# Substitutions in an antibody Fv against ubiquitin-related modifier 1

The starting design is an antibody Fv modelled against the ubiquitin-related modifier 1 homolog from Euphyllophyta. Every structure and outcome here is computed, and none comes from a binding measurement.

Starting design: VH: EVQLVESGGGLVQPGGSLRLSCAASGFFFRFDVMNWVRQAPGKGLEWVGEIGNKVLGGTTHYAESVKGRFTISRDDSKNSLYLQMNSLKTEDTAVYYCAREIVIPMPGDSQQRTFDPWGQGTTVTVSS VL: DIVMTQTPLSLSVTPGQPASISCKSSQSLVDSDGGRNLNWVLQKPGQSPQRLIYEASIRASGVPDRFSGSGSGTDFTLKISRVEAEDVGVYYCMQTLGLPTFGQGTKLEIK

Target: MQLTLEFGGGLELLCDSVKSHNINVDPQDGEKQLTMKNLLSWVRTNVIKERPEMFMKGDSVRPGVLVLVNDTDWELSGQLETVLEEKDNVVFISTLHGG

Structure prediction before any mutation:
Amino acid sequence: MQLTLEFGGGLELLCDSVKSHNINVDPQDGEKQLTMKNLLSWVRTNVIKERPEMFMKGDSVRPGVLVLVNDTDWELSGQLETVLEEKDNVVFISTLHGG
Amino acid sequence: EVQLVESGGGLVQPGGSLRLSCAASGFFFRFDVMNWVRQAPGKGLEWVGEIGNKVLGGTTHYAESVKGRFTISRDDSKNSLYLQMNSLKTEDTAVYYCAREIVIPMPGDSQQRTFDPWGQGTTVTVSS
Amino acid sequence: DIVMTQTPLSLSVTPGQPASISCKSSQSLVDSDGGRNLNWVLQKPGQSPQRLIYEASIRASGVPDRFSGSGSGTDFTLKISRVEAEDVGVYYCMQTLGLPTFGQGTKLEIK
């Protein structure tokens, strides 16, 4: 499955300042769908070059990281359970998070 | 390459109006908070205002010295930031910079705001 | 508004010698997460401002290690261990705890 990942708001510093990534990632063995949880695990291992704790906390993104799928906040599509489709655009943005 | 280019500066009389533009390239403009900063001749930097990204509702904040006279807007389809300046005063004479705000993740769920990059500036002169 | 006060406002340094710039804020710049909301910005002659230091002590990418920031609370310091000709310009502290405000600037010259 081909996807585009975009990093903004300062997160691109964790991946050598590369803002846009065209990636190919498949569902795990025995699964028919790629979820955001699966994608985040893949991104942590294959895209983040340093300090993965600055991007993720546990199985999710850390507070202050905004996640958009095709310009829509992932909260509206199920967060970690969001199902990804061919050529989806996934954006990770470092933003201020009230605390 | 991340670039910001300001334009629209010029000579204007007190009480007049002027609209500045900032063209952005090389980054995801639609998701960034944008700022205007000015520098009067021979003086230091003064923050003018900010506009949030579309996720933050495009919320604006202004320095007290320009509130009610200046309006910040953005057009994400054109990667452009604007500063509408009305009721201009001689003390508004300055070089105007646009700047991208980034939010760097820090240990312990902390975050740090900083400006990077800055544009090259455009000069506004308010004189009779 | 948070008032930022820099000292000195002007500094003339022999090449190879250290330089030190102080920045004081009217209130603590430490947020509830312990972060220090203090930045240093450099404006070289004839150029636009550029990012130098964030979180009081972390160098921006490409900034030489002769630049160091320190301090917390209301007192912050920028040091240059060995001033070089390329370091001339005006140095500003800037806080981002509230709506951004700048110090008056410190002009660094080579004598």

Binder residues are marked HC (heavy chain) or LC (light chain), and numbering runs sequentially along each chain instead of following an antibody scheme.

The heavy chain dominates the interface. CDR-H1 lies against target E6, K19, V91 and I93, while CDR-H2 reaches target L66. The long CDR-H3 stretches from target G9 across M54 and R62 to the tail at S94–H97. Each candidate is built from and compared with the template, the best design so far.

## 1. HC G26→M

The backbone of HC G26 hydrogen-bonds to target K19. Does methionine here impair binding?

Prediction: No, modelled binding is left about intact, and the template stays. The methionine makes no lasting target contact, which suggests that the hydrogen bond is dispensable.

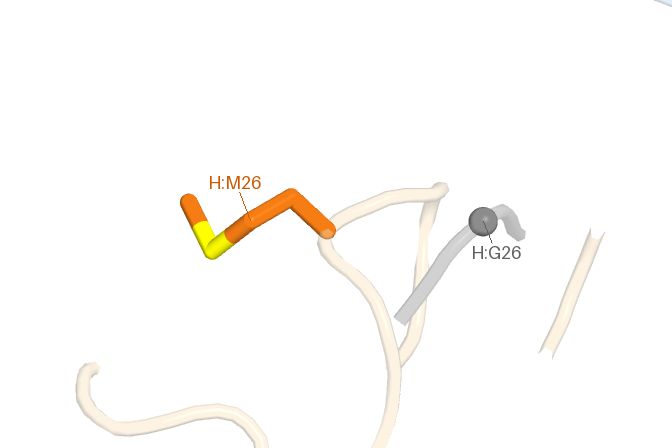
HC G26→M with the old binder laid onto the new pose, old side chain in gray and new in orange; target residues, blue in close-ups, are too distant to appear. Only one of the repeated predictions is pictured each time, with dashes for its possible hydrogen bonds; the text counts only contacts that most of the models share.

## 2. HC R30→H/E101→W

HC R30 forms a salt bridge with target D71, and HC E101 grazes target L96. Is this candidate better, worse or a tie?

Prediction: Worse, and it is set aside. No reliable pose emerges, so the cause could be the lost positive charge, the bulky tryptophan or both.

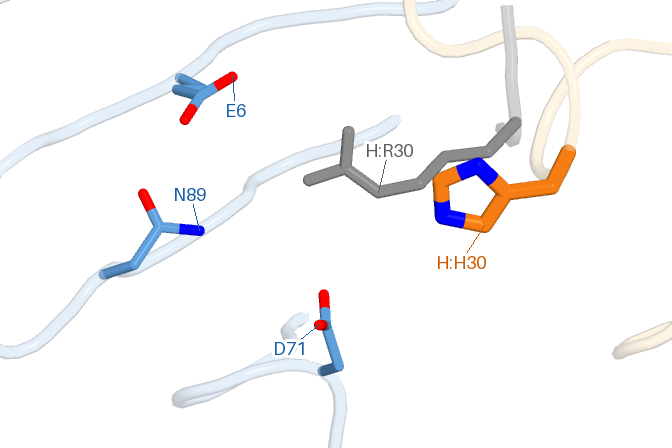
HC R30→H with target E6, D71 and N89.

## 3. HC D32→Y

HC D32, in CDR-H1, only brushes target G9. What is the likely effect of tyrosine?

Prediction: Likely a large gain in binding, and this becomes the template. The tyrosine lies against target G8 and G9 and hydrogen-bonds to target E12 and the G9 backbone. Glycines leave their backbone exposed, which probably suits a flat ring. Elsewhere, HC D109 gains packing against target K57, and HC F31 loses it against target L68.

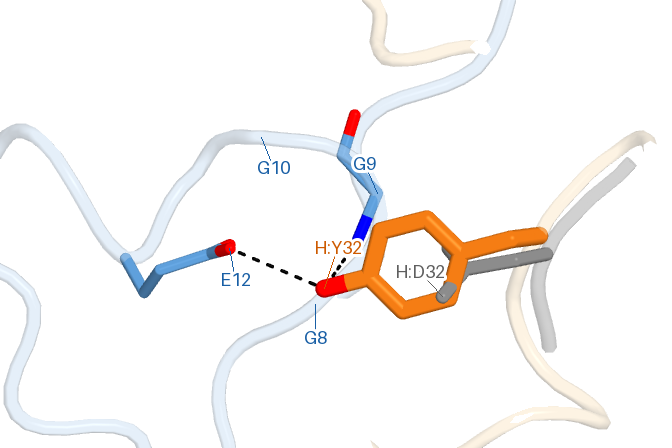
HC D32→Y with target G8, G9, G10 and E12.

## 4. HC G26→I

HC G26 still has its backbone hydrogen bond to target K19. Does isoleucine impair binding?

Prediction: Yes, predicted binding is severely impaired, and glycine stays. The pose is uncertain. Since methionine is tolerated in the earlier template, the trouble may be isoleucine's branching next to the backbone, which restricts loop shape.

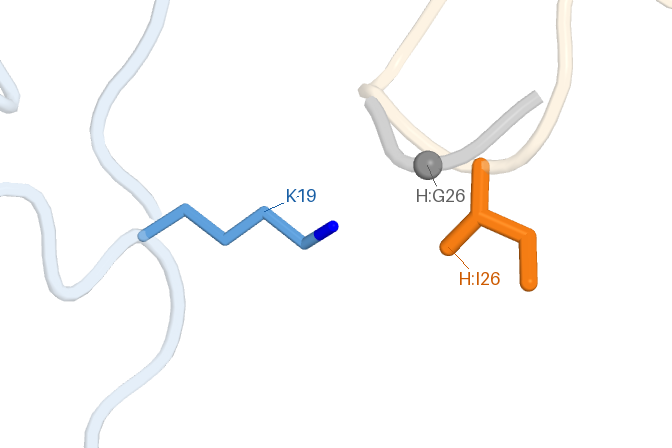
HC G26→I laid onto the earlier design's pose, with target K19.

## 5. HC F28→Y/D109→A

HC F28 rests on target E6, K19 and S20. HC D109 forms a salt bridge with target K57, touches P63 and makes a backbone hydrogen bond to H97. Is this candidate better, worse or a tie?

Prediction: Far worse, so the template holds. The model cannot place this candidate reliably. Alanine cannot form the salt bridge, and tyrosine's hydroxyl may fit poorly, but the two effects cannot be separated.

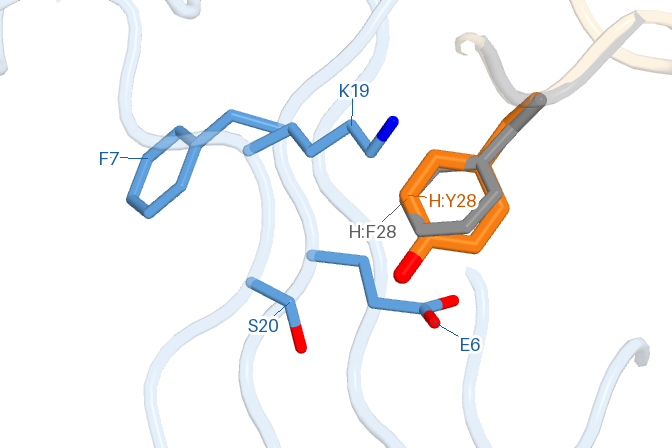
HC F28→Y laid onto the earlier design's pose, with target E6, F7, K19 and S20.

## 6. HC V55→G

HC V55, in CDR-H2, sits against target L66. What is the likely effect of glycine?

Prediction: Likely a large loss in binding, so valine is kept. There is no dependable pose to inspect, but glycine removes a hydrophobic side chain and may also loosen the loop.

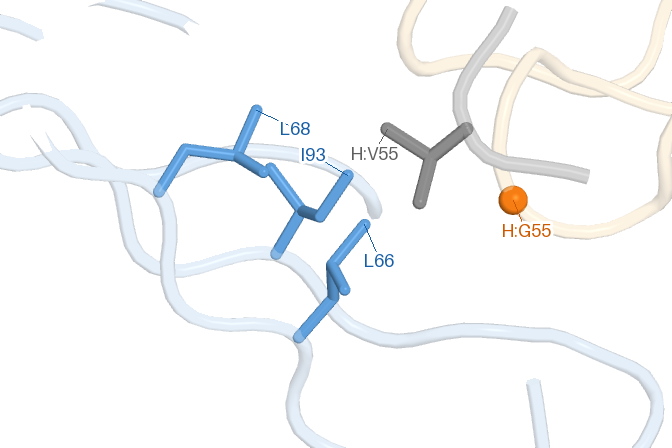
HC V55→G with target L66, L68 and I93.

## 7. HC V103→N

HC V103 makes backbone hydrogen bonds to target G9 and S94 and nestles against target S94, T95 and L96. Does asparagine impair binding?

Prediction: Yes, computed binding is impaired, and valine stays. Asparagine keeps these contacts and adds a hydrogen bond to the target L96 backbone. However, HC G26 and HC D109 lose their backbone bonds to the target, and HC Q111 slips off target L96. Those losses, plus the cost of burying an amide, may outweigh the new bond.

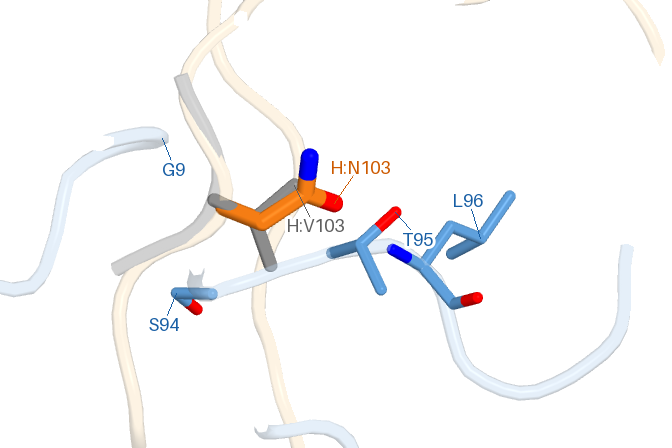
HC V103→N with target G9, S94, T95 and L96.

## 8. HC F31→H/I102→L

HC F31 contacts target G8, V91 and I93, while HC I102 skims target G9 and G10. Is this candidate better, worse or a tie?

Prediction: Better, and both substitutions enter the template. Histidine stays against target V91 and I93 and adds a hydrogen bond to target E6, while leucine settles onto target G10. A polar ring may suit the edge of this hydrophobic patch, and leucine's shape may fit more closely, but neither can be credited alone.

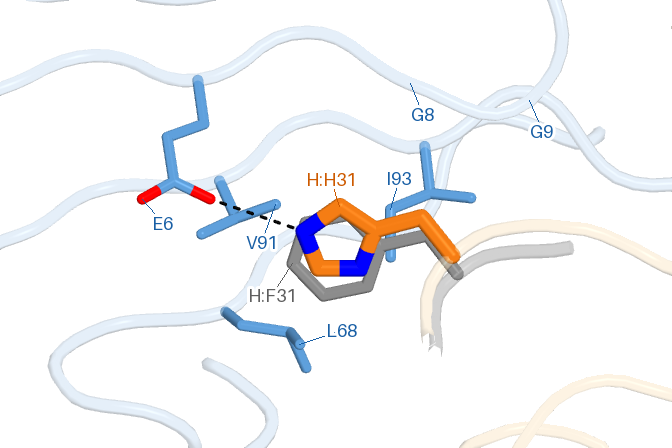
HC F31→H with target E6, G8, G9, L68, V91 and I93.

## 9. HC Y32→N/L102→N

HC Y32 covers target G8 and G9 and hydrogen-bonds to E12, and HC L102 rests on target G10. What is the likely effect of two asparagines?

Prediction: Likely a loss in binding, and neither is kept. Both make only glancing contact with the target's glycine loop, and the bond to target E12 is gone. They are probably too small or too polar to cover this surface.

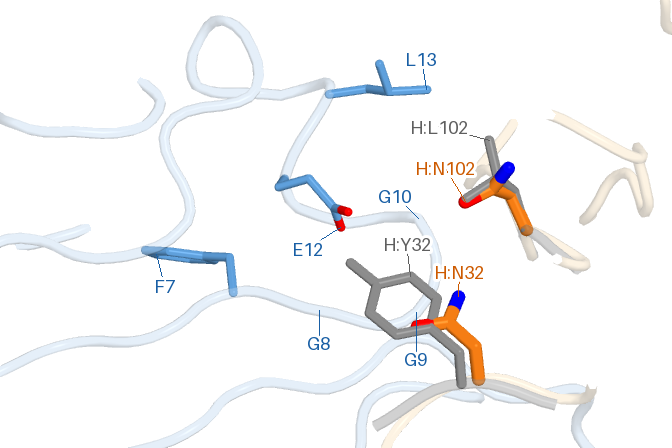
HC Y32→N/L102→N with target F7, G8, G9, G10, E12 and L13.

## 10. HC Y32→W

HC Y32 combines ring packing at target G8 and G9 with a hydrogen bond to target E12. Does tryptophan impair binding?

Prediction: Yes, expected binding falls sharply, and tyrosine stays. Tryptophan touches all three residues but makes no hydrogen bond, and HC L102 loses its packing against target G10. An aromatic ring alone seems insufficient, so tyrosine's size and hydroxyl probably matter.

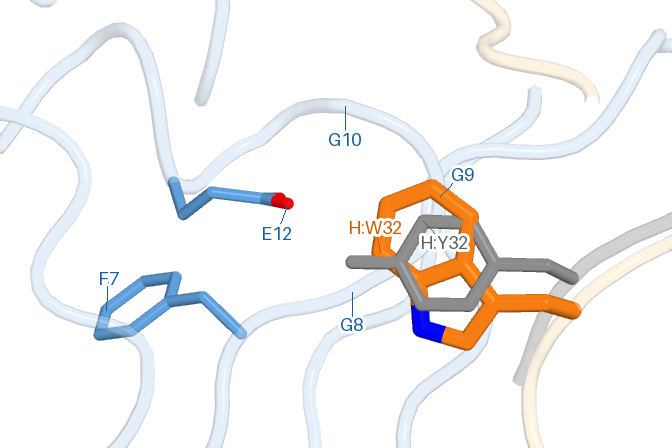
HC Y32→W with target F7, G8, G9, G10 and E12.

## 11. LC D33→H

LC D33, in CDR-L1, just reaches target H97. Is the histidine candidate better, worse or a tie?

Prediction: Roughly a tie, leaving the template unchanged. Histidine leans on target H97, but this peripheral contact appears to add little.

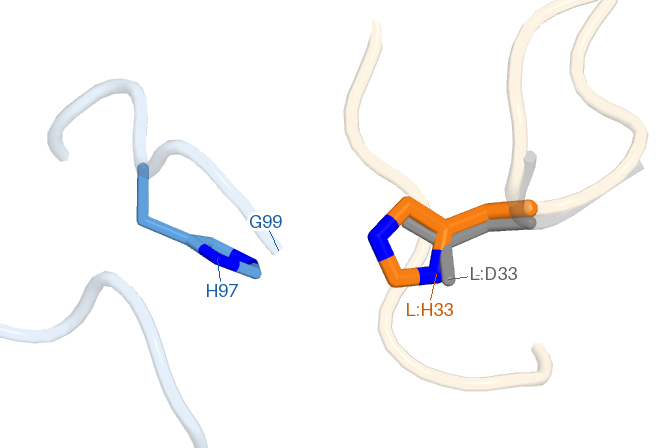
LC D33→H with target H97 and G99.

## 12. HC H31→G/Y32→Q

HC H31 hydrogen-bonds to target E6 and contacts V91 and I93, while HC Y32 engages target G8, G9 and E12. What is the likely effect of replacing both?

Prediction: Likely a large loss in binding, and the pair is dropped. Both hydrogen bonds vanish, and only faint contacts remain at these positions. HC F28 shifts from target K19 and S20 to V91 and I93, and the HC R30 salt bridge moves from target E6 to D71. This rearrangement apparently cannot make up for two missing rings.

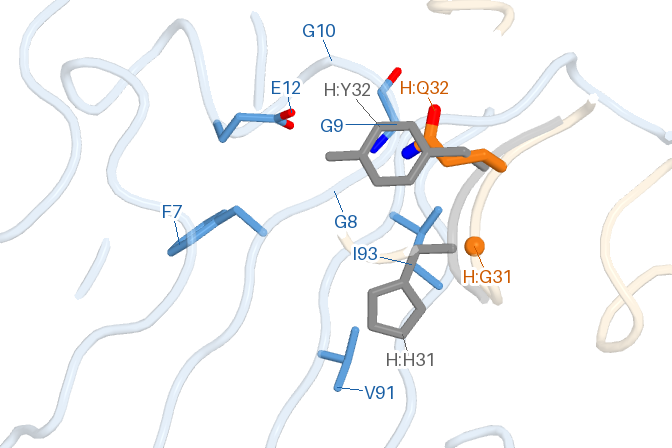
HC H31→G/Y32→Q with target F7, G8, G9, G10, E12, V91 and I93.

## 13. HC L102→G

HC L102, in CDR-H3, lies against target G10. Does glycine impair binding?

Prediction: Yes, modelled binding is much weaker, and leucine remains. Glycine hardly reaches target G9, and HC D109 loses its packing against target K57. Leucine may both cover the target's glycine loop and steady CDR-H3.

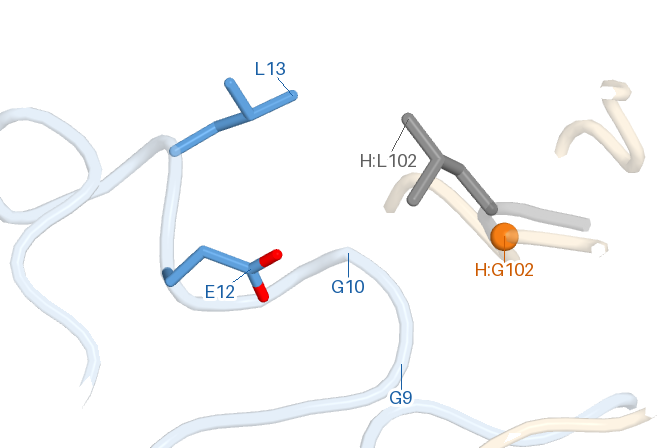
HC L102→G with target G9, G10, E12 and L13.

## 14. HC N53→L

HC N53, in CDR-H2, lightly touches target I93 and T95. Is the leucine candidate better, worse or a tie?

Prediction: Better, and it becomes the template. Leucine presses against target I93, although HC V55 gives up its contact with target L66. A nonpolar side chain probably matches this hydrophobic strand surface better than an amide does.

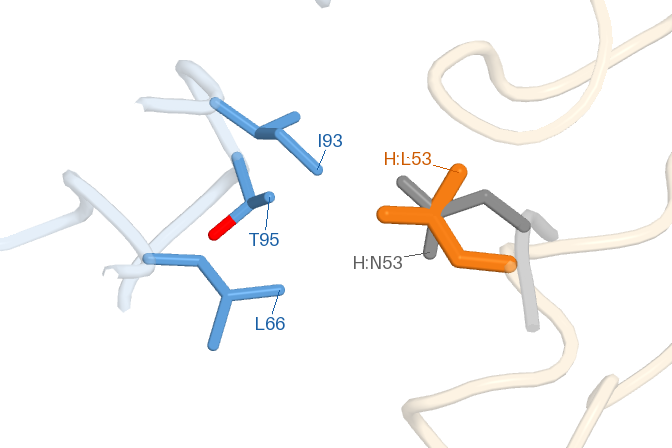
HC N53→L with target L66, I93 and T95.

## 15. LC I58→T

LC I58, in CDR-L2, has no persistent contact with the target. What is the likely effect of threonine?

Prediction: Likely no real change, and the template stays. Threonine also sits clear of the target, which presumably explains the tolerance.

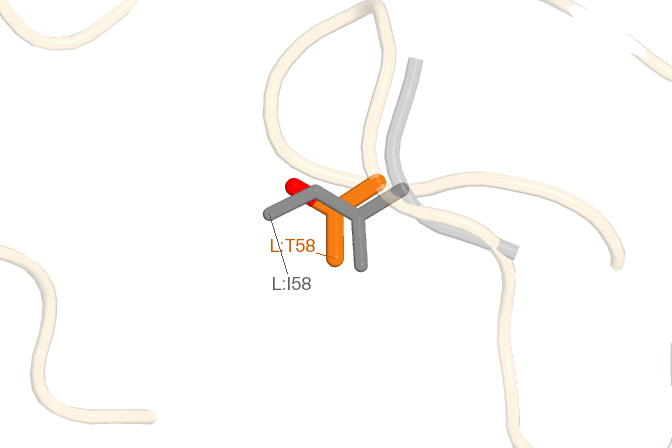
LC I58→T, with no target residue near enough to draw.

## 16. HC L56→F/L102→K

HC L56 contacts target L66, and HC L102 contacts target G10. Does this pair of substitutions impair binding?

Prediction: Yes, predicted binding is impaired, and both leucines stay. Phenylalanine touches target L66 and T95, and lysine still meets target G10, but HC V55 loses contact with target L68. The ring may crowd its neighbour, or the charge may be unwelcome; the contacts do not settle which.

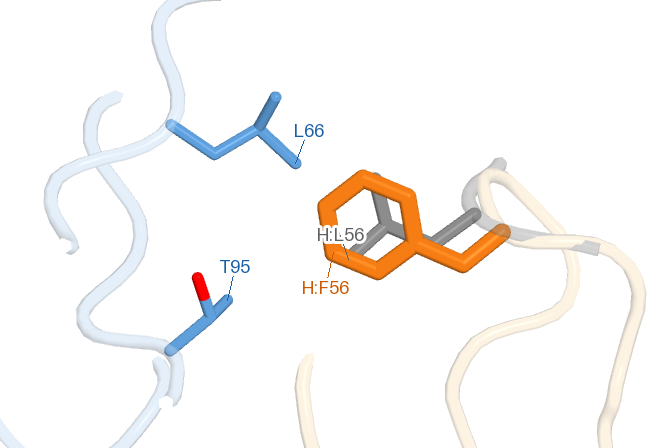
HC L56→F with target L66 and T95.

## Which design ranks highest?

The best design carries HC F31→H/D32→Y/N53→L/I102→L, from candidates 3, 8 and 14. It is predicted to bind far better than the starting design, and its interface is modelled with confidence.

Final design: VH: EVQLVESGGGLVQPGGSLRLSCAASGFFFRHYVMNWVRQAPGKGLEWVGEIGLKVLGGTTHYAESVKGRFTISRDDSKNSLYLQMNSLKTEDTAVYYCARELVIPMPGDSQQRTFDPWGQGTTVTVSS VL: DIVMTQTPLSLSVTPGQPASISCKSSQSLVDSDGGRNLNWVLQKPGQSPQRLIYEASIRASGVPDRFSGSGSGTDFTLKISRVEAEDVGVYYCMQTLGLPTFGQGTKLEIK

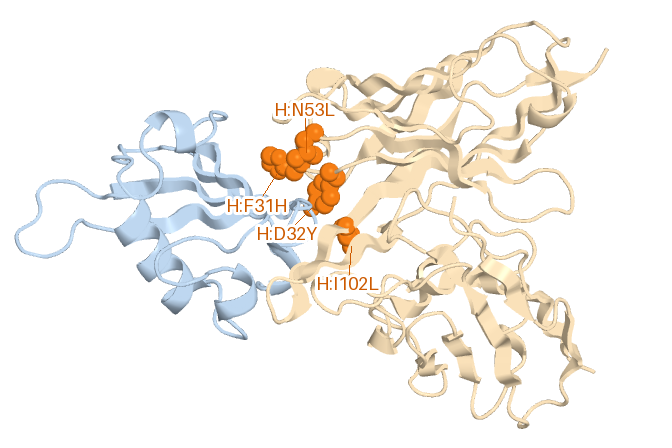
The final complex, with the target pale blue, the binder pale orange and the side chains that differ from the start as orange spheres.

## What does this target want from a binder?

The predictions favor close coverage of target G8–G10. Tyrosine is the best residue tried at HC 32, where it lies against the glycines and hydrogen-bonds to target E12. Leucine at HC 102 covers target G10, and valine is preferred to asparagine at HC 103, between that loop and the target's tail.

On the strand surface formed by target L66, L68, V91 and I93, they favor aliphatic side chains: HC L53, V55 and L56. HC H31 links this patch to target E6, though its benefit is seen only together with HC L102. The best design also retains HC F28 against target K19, the CDR-H3 contacts with target M54 and R62, and the salt bridge from HC D109 to target K57, none of which is tested alone.

The predictions argue against glycine at HC 55 or 102, aspartate or tryptophan at HC 32, and isoleucine at HC 26. They also disfavor the candidates that trade packing side chains for polar amides, even when a hydrogen bond is gained. The two light-chain substitutions make little predicted difference.